A nanobody against a Rhodobacter DUF1127 protein

A helical glutamate, flanked by alanine and leucine side chains, marked the site on this target, a DUF1127 domain-containing protein from Rhodobacter.

The target sequence: MTFAASLALPRRLTLEPIARKIEQFRAARAKHSKYLALLDELQNMSNRDWDDIGLSRLNAHEIARQTVYGR

The starting nanobody: QVQLQESGGGLVQAGGSLRLSCATSTHTLSRYYMAWFRQAPGKEREFVAVLYKRTGFTDYANSVKNRFTISRDNAKNTVYLQMNSLKPEDTAVYYCAAGRAFIPVLGIYRVDNWGQGTQVTVSS

Co-folded model of the target and the binder:
Amino acid sequence: MTFAASLALPRRLTLEPIARKIEQFRAARAKHSKYLALLDELQNMSNRDWDDIGLSRLNAHEIARQTVYGR
Amino acid sequence: QVQLQESGGGLVQAGGSLRLSCATSTHTLSRYYMAWFRQAPGKEREFVAVLYKRTGFTDYANSVKNRFTISRDNAKNTVYLQMNSLKPEDTAVYYCAAGRAFIPVLGIYRVDNWGQGTQVTVSS
Repeated sequence: MTFAASLALPRRLTLEPIARKIEQFRAARAKHSKYLALLDELQNMSNRDWDDIGLSRLNAHEIARQTVYGR
Repeated sequence: QVQLQESGGGLVQAGGSLRLSCATSTHTLSRYYMAWFRQAPGKEREFVAVLYKRTGFTDYANSVKNRFTISRDNAKNTVYLQMNSLKPEDTAVYYCAAGRAFIPVLGIYRVDNWGQGTQVTVSS
């Protein structure tokens, strides 16, 4: 377990912000991959499937975005 | 038509874990989703978790997020629900479901087949 002292350990503090930015970038790419996977599932639904649930394929991008990224 | 059979339910102490299984009688189509629902006494059946077979996409109800994990074993035609950190409010009959159209963020879905259910009881 590591704690940071911003004034006392400059090398650790420098690496912590960089590591945090790398993790944020990786998490954002993972979320985008989930969005693309769900969008692919929605676009693979048949026209009958869309009709059965009363929604339009034209809204598939919006539905996938709301599901993965939230409101 | 697909037949679904749940197993793995039982009595467990709060904080404990259980793994539910849902075996299918035949190989399901790649465009099918598999899902878990639950129904507590006196309440309506509610969504728990979904897995889309083709891409492996998963989603969860907020009440179980980070505690429950849905997964699959295609060689056994089986879907699992790993339930960790169980709470008394998780007490319910758990149902396996299969279908082709599911939009959980909008609460809109079609279930083609339901299992018979398996009881999970979490004591405090």

That glutamate was Glu41, with residues numbered sequentially along each chain rather than by an antibody scheme. The binder's CDR2 loop lay against it and the neighbouring Ala37, Leu38 and Asp40, while CDR3 covered a hydrophobic patch of target Ile53, Leu55 and Ile63. Every structure and outcome here was computed, and none was checked by experiment. Each candidate was built on the current lead, the best design up to that point.

1. When introduced into the starting binder, Tyr52 to Ser and Gly56 to Leu improved predicted binding. The tyrosine had rested against target Leu38 and Glu41; serine gave up Leu38 but hydrogen-bonded to Glu41. The new leucine only grazed Glu41, where glycine had made no lasting contact. Neither swap could be credited separately, and both were carried forward.

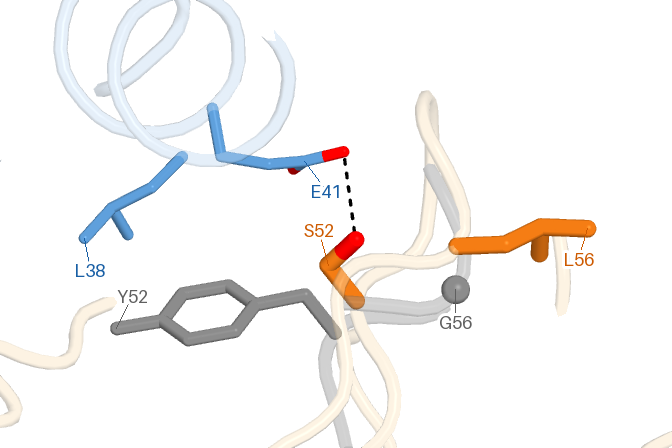
Tyr52 to Ser and Gly56 to Leu, with old side chains in gray, new ones in orange, and target Leu38 and Glu41 in blue. Here and below, any dashes link polar atoms that lie close in one sampled model; the text follows the consensus of the predictions, so the two can differ.

2. Next came Ser52 to Phe with Val105 to Pro, which badly hurt predicted binding. Phenylalanine lacked the hydroxyl for serine's hydrogen bond to target Glu41, and proline replaced a valine that had touched target Gln66 and made a backbone hydrogen bond with Thr67. The complex could not be modelled reliably, so the new contacts were unknown.

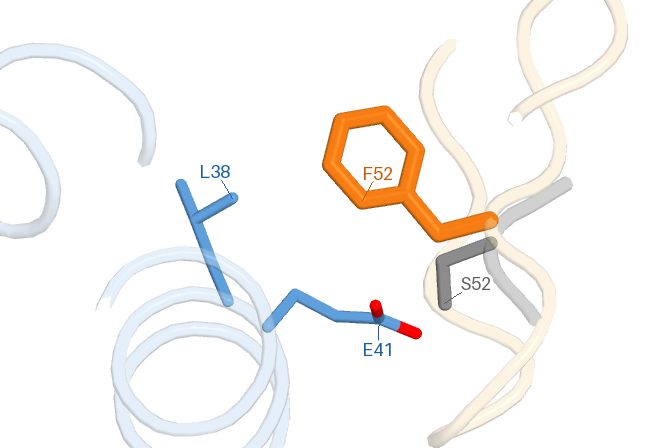
Ser52 to Phe beside target Leu38 and Glu41.

3. Predicted affinity after Ser52 to Arg alone stood far below that of the current lead. A salt bridge to target Glu41 might have seemed likely, but no dependable binding arrangement emerged. Perhaps the long, charged side chain could not be accommodated where serine had met the helix.

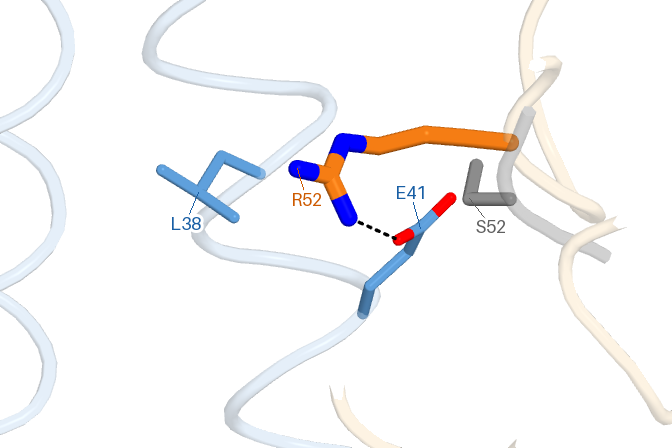
Ser52 to Arg beside target Leu38 and Glu41.

4. Introduced together, Ser30 to Arg and Ser52 to Tyr improved predicted binding. The restored tyrosine traded serine's hydrogen bond for renewed packing on target Leu38, still touching Glu41. Binder Tyr33 and Leu56 gained backbone-mediated hydrogen bonds with Glu41, and Tyr33 reached target Met45. Position 30 had no persistent contact either way, making tyrosine the likelier contributor, though it was not isolated. Both swaps joined Leu56 in the lead.

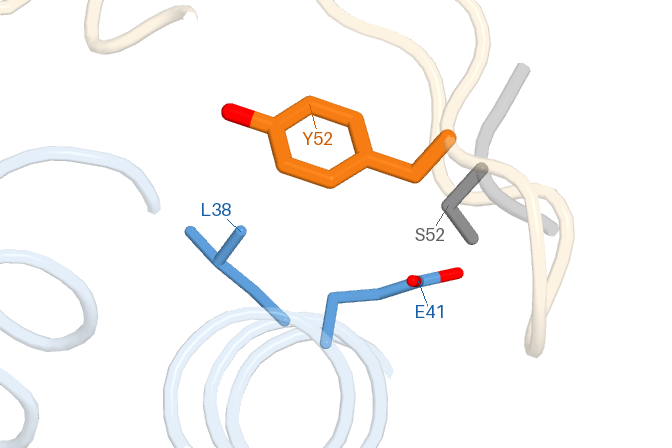
Ser52 to Tyr beside target Leu38 and Glu41.

5. The next candidate paired Val105 to Ile with Leu106 to Tyr, and predicted binding hardly changed. Isoleucine kept valine's contacts with target Gln66 and Thr67 and added Ile63. Tyrosine kept leucine's contact with target Ile63, reached Leu55 and hydrogen-bonded to Gln66. The extra contacts brought no evident gain, and the lead stayed.

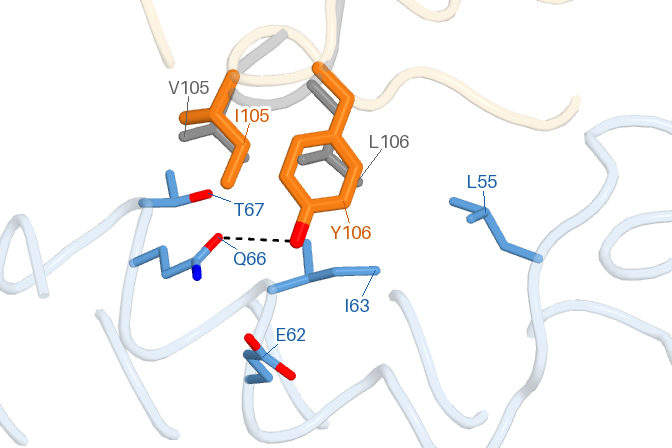
Val105 to Ile and Leu106 to Tyr near target Leu55, Ile63, Gln66 and Thr67.

6. Computed affinity after Asp59 to Glu and Arg110 to Asn fell far below the lead's. The aspartate had only brushed target Thr67, whereas the arginine had lain against target Ile53 and hydrogen-bonded to the backbone of Asp52. Without a trustworthy model of the new complex, the loss could not be pinned on either swap.

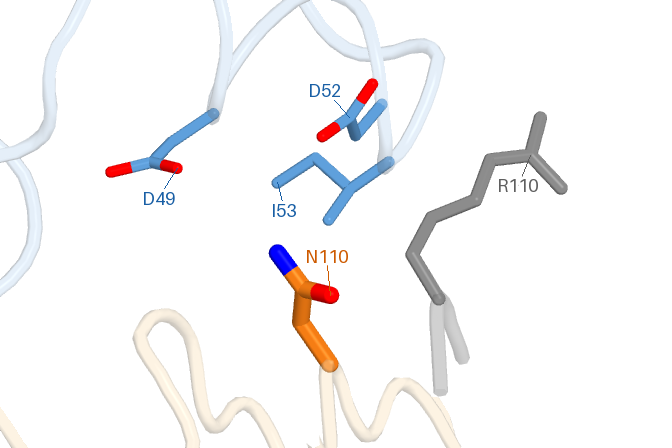
Arg110 to Asn near target Asp49, Asp52 and Ile53.

7. On its own, Arg110 to Leu had essentially no effect on predicted binding. Leucine lost the hydrogen bond to target Asp52 but still touched Ile53, while binder Arg100 gained a salt bridge to that aspartate. The old bond seemed dispensable, or at least replaceable. The lead kept Arg110.

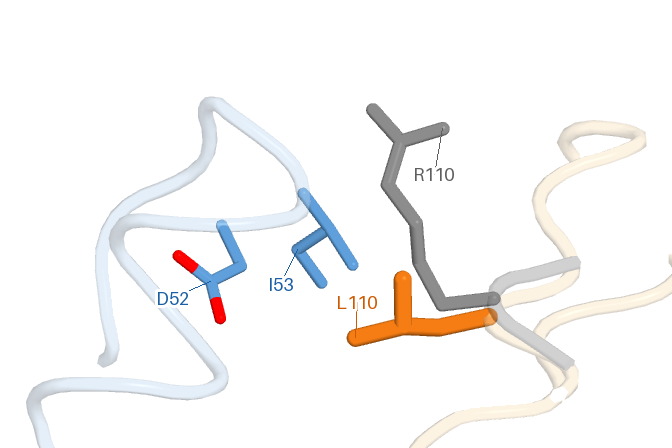
Arg110 to Leu near target Asp52 and Ile53.

8. Then came Tyr52 to Asn with Leu106 to Arg, which hurt predicted binding. Asparagine touched target Glu41 but no longer Leu38, and binder Tyr33 and Leu56 lost their hydrogen bonds to Glu41. Arginine stayed on target Ile63, adding a salt bridge to Glu62 and a hydrogen bond to Gln66. Those polar gains may have been outweighed by poorer packing around CDR2.

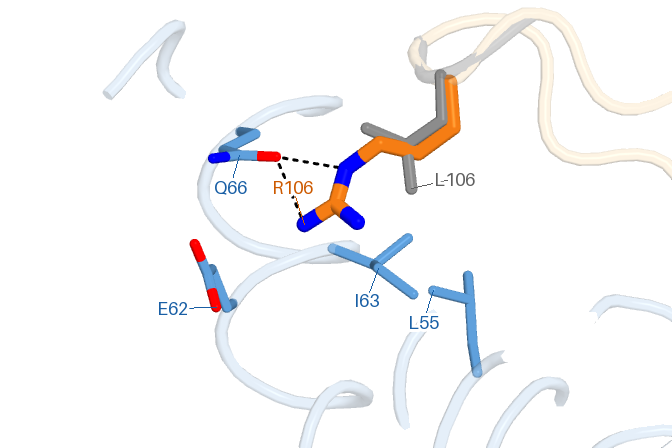
Leu106 to Arg among target Leu55, Glu62, Ile63 and Gln66.

9. Modelled affinity after Tyr52 to Leu and Leu106 to Phe stood far below that of the current lead. Phenylalanine added target Leu55 to the existing Ile63 contact. Leucine at binder position 52, like asparagine, missed target Leu38, and the same neighbouring hydrogen bonds disappeared. Hydrophobicity alone seemed a poor substitute for tyrosine's reach, although the phenylalanine could have shared the blame.

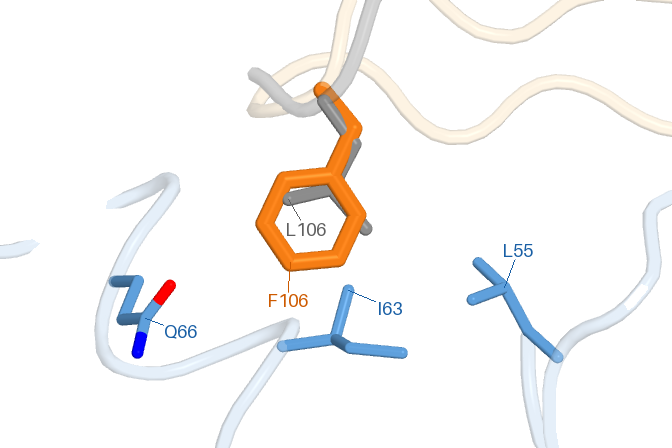
Leu106 to Phe among target Leu55, Ile63 and Gln66.

10. When introduced into the lead, Lys53 to Asn and Ile103 to Phe severely impaired predicted binding. The lysine had made a backbone hydrogen bond with target Glu41, and the isoleucine had sat against target Ile63. A rigid ring may have crowded that hydrophobic patch, but the candidate could not be placed with confidence, and neither swap was tried alone.

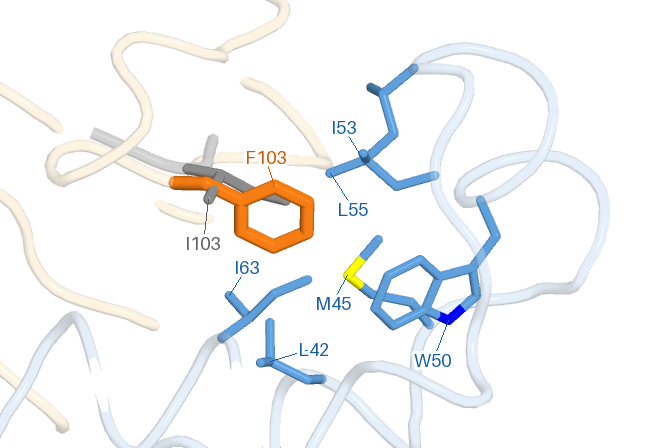
Ile103 to Phe among target Leu42, Met45, Trp50, Ile53, Leu55 and Ile63.

11. The next pair, Thr55 to Arg and Arg100 to His, left predicted binding about the same. At binder position 55, arginine gained a salt bridge to target Asp40 but lost threonine's hydrogen bonds to the Ala37 backbone and Glu41 side chain. Histidine preserved the contact with target Asp49 and hydrogen-bonded to Asp52. Gains and losses plausibly cancelled, and neither swap was kept.

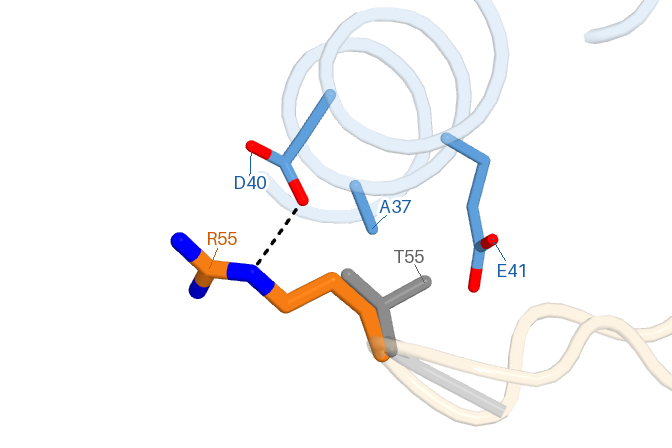
Thr55 to Arg beside target Ala37, Asp40 and Glu41.

12. Expected affinity after Tyr52 to Asn and Arg54 to His dropped far below the lead's. Binder Arg54 had formed a salt bridge with target Asp40 and lain along Glu41 and Asn44. A shorter, mostly neutral histidine would probably forfeit that bridge, on top of losing tyrosine's packing on target Leu38. No reliable structure was available to confirm this.

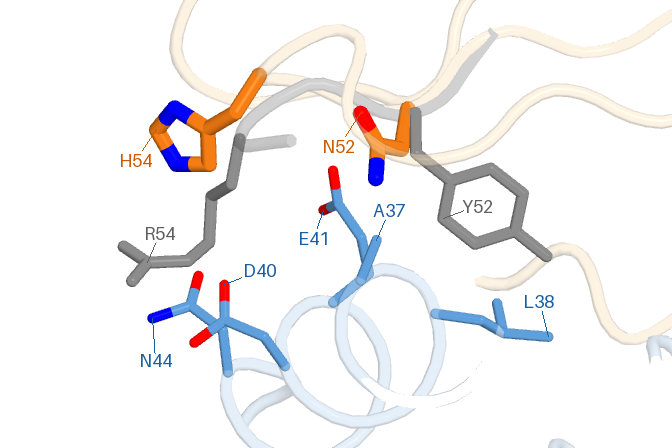
Arg54 to His and Tyr52 to Asn, laid onto the earlier design's pose, near target Leu38, Asp40, Glu41 and Asn44.

13. Tyr33 to Met with Tyr52 to Asp followed, and greatly hurt predicted binding. Binder Tyr33 had touched target Met45 and the Glu41 backbone, while Tyr52 had covered target Leu38 and Glu41. Placing a carboxylate beside that glutamate was plausibly repulsive, though the modelled complex was too uncertain to show it.

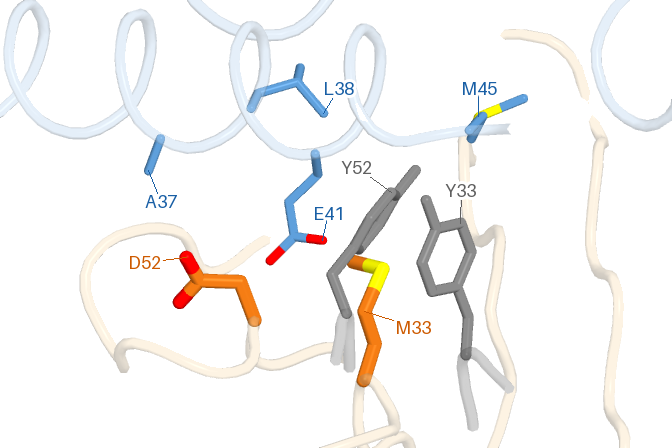
Tyr52 to Asp and Tyr33 to Met near target Ala37, Leu38, Glu41 and Met45.

14. Predicted affinity after Phe57 to Asp and Ile108 to Val lay far below the lead's. The phenylalanine had spanned target Lys34, Leu38, Thr67 and Val68; aspartate offered only a salt bridge to Lys34. Valine retained isoleucine's contact with target Ile53, so the missing aromatic ring was the more likely cause.

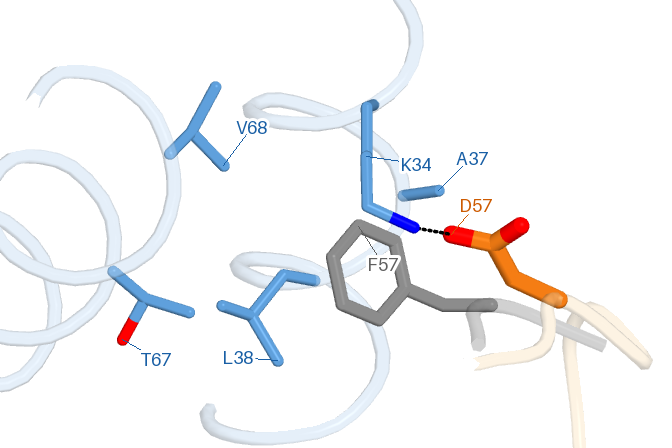
Phe57 to Asp among target Lys34, Ala37, Leu38, Thr67 and Val68.

15. Introduced alone, Val105 to Pro impaired predicted binding. Proline kept target Thr67 but lost Gln66, and binder Tyr33 and Lys53 lost their hydrogen bonds to target Glu41. Its constrained backbone may have altered how the nanobody sat. The drop was milder than in candidate 2, suggesting that binder Phe52 had also done harm there, although the leads differed.

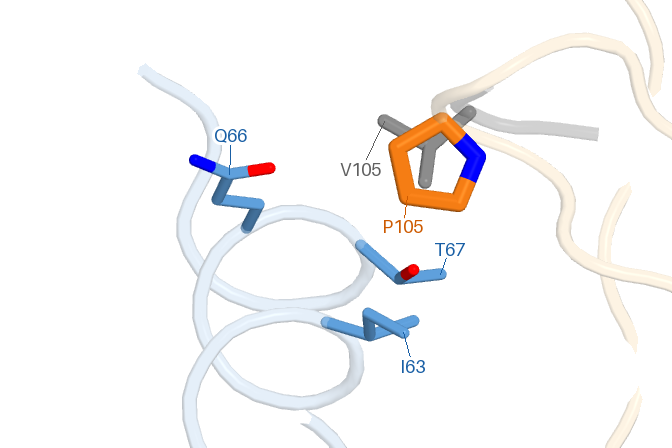
Val105 to Pro near target Ile63, Gln66 and Thr67.

16. Then came Tyr33 to Ser, which helped predicted binding. The tyrosine's contacts with target Glu41 and Met45 vanished, and serine made no stable ones of its own. Binder Phe57 gained target Ala37, but binder Lys53 and Leu56 lost backbone hydrogen bonds to Glu41, and binder Ala101 left target Ile53. Removing bulk may have let the loops settle, but the contacts did not explain the gain. This candidate became the lead.

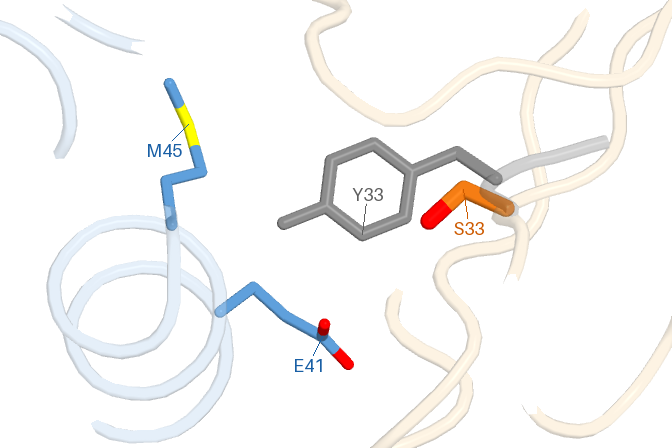
Tyr33 to Ser near target Glu41 and Met45.

The best design overall was candidate 16, carrying Ser30 to Arg, Tyr33 to Ser and Gly56 to Leu, with the original Tyr52 restored. Its predicted binding was far better than the starting nanobody's, and its interface was modelled with confidence, yet none of the changed residues made steady contact with the target.

The final sequence: QVQLQESGGGLVQAGGSLRLSCATSTHTLRRYSMAWFRQAPGKEREFVAVLYKRTLFTDYANSVKNRFTISRDNAKNTVYLQMNSLKPEDTAVYYCAAGRAFIPVLGIYRVDNWGQGTQVTVSS

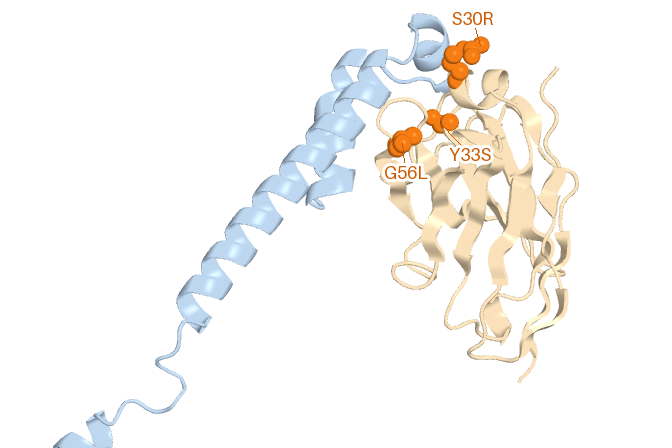
The whole final complex, with the target in pale blue, the binder in pale orange and the side chains that differ from the start as orange spheres.

Taken together, the predictions favored a CDR2 combining aromatic packing with polar partners for the target's acidic helix. Binder Tyr52 covered target Leu38 and Glu41, and binder Phe57 bridged from that helix to target Thr67 and Val68. Binder Arg54 supplied a positive charge for target Asp40, and binder Thr55 a hydroxyl for Glu41. Serine was workable at position 52, whereas arginine was strongly disfavored; phenylalanine, leucine, asparagine and aspartate appeared there only in losing pairs.

In CDR3, the predictions favored aliphatic side chains at binder positions 103, 105, 106 and 108, against target Ile53, Leu55, Ile63, Gln66 and Thr67. Position 110 accepted arginine or leucine, both of which reached target Ile53, and in CDR1 a small serine was preferred to tyrosine at position 33. Larger side chains at 105 and 106 added contacts without predicted benefit. The models argued against proline at 105 and, less certainly because the swaps were paired, against acids at 52 or 57, histidine at 54 and an aromatic ring at 103.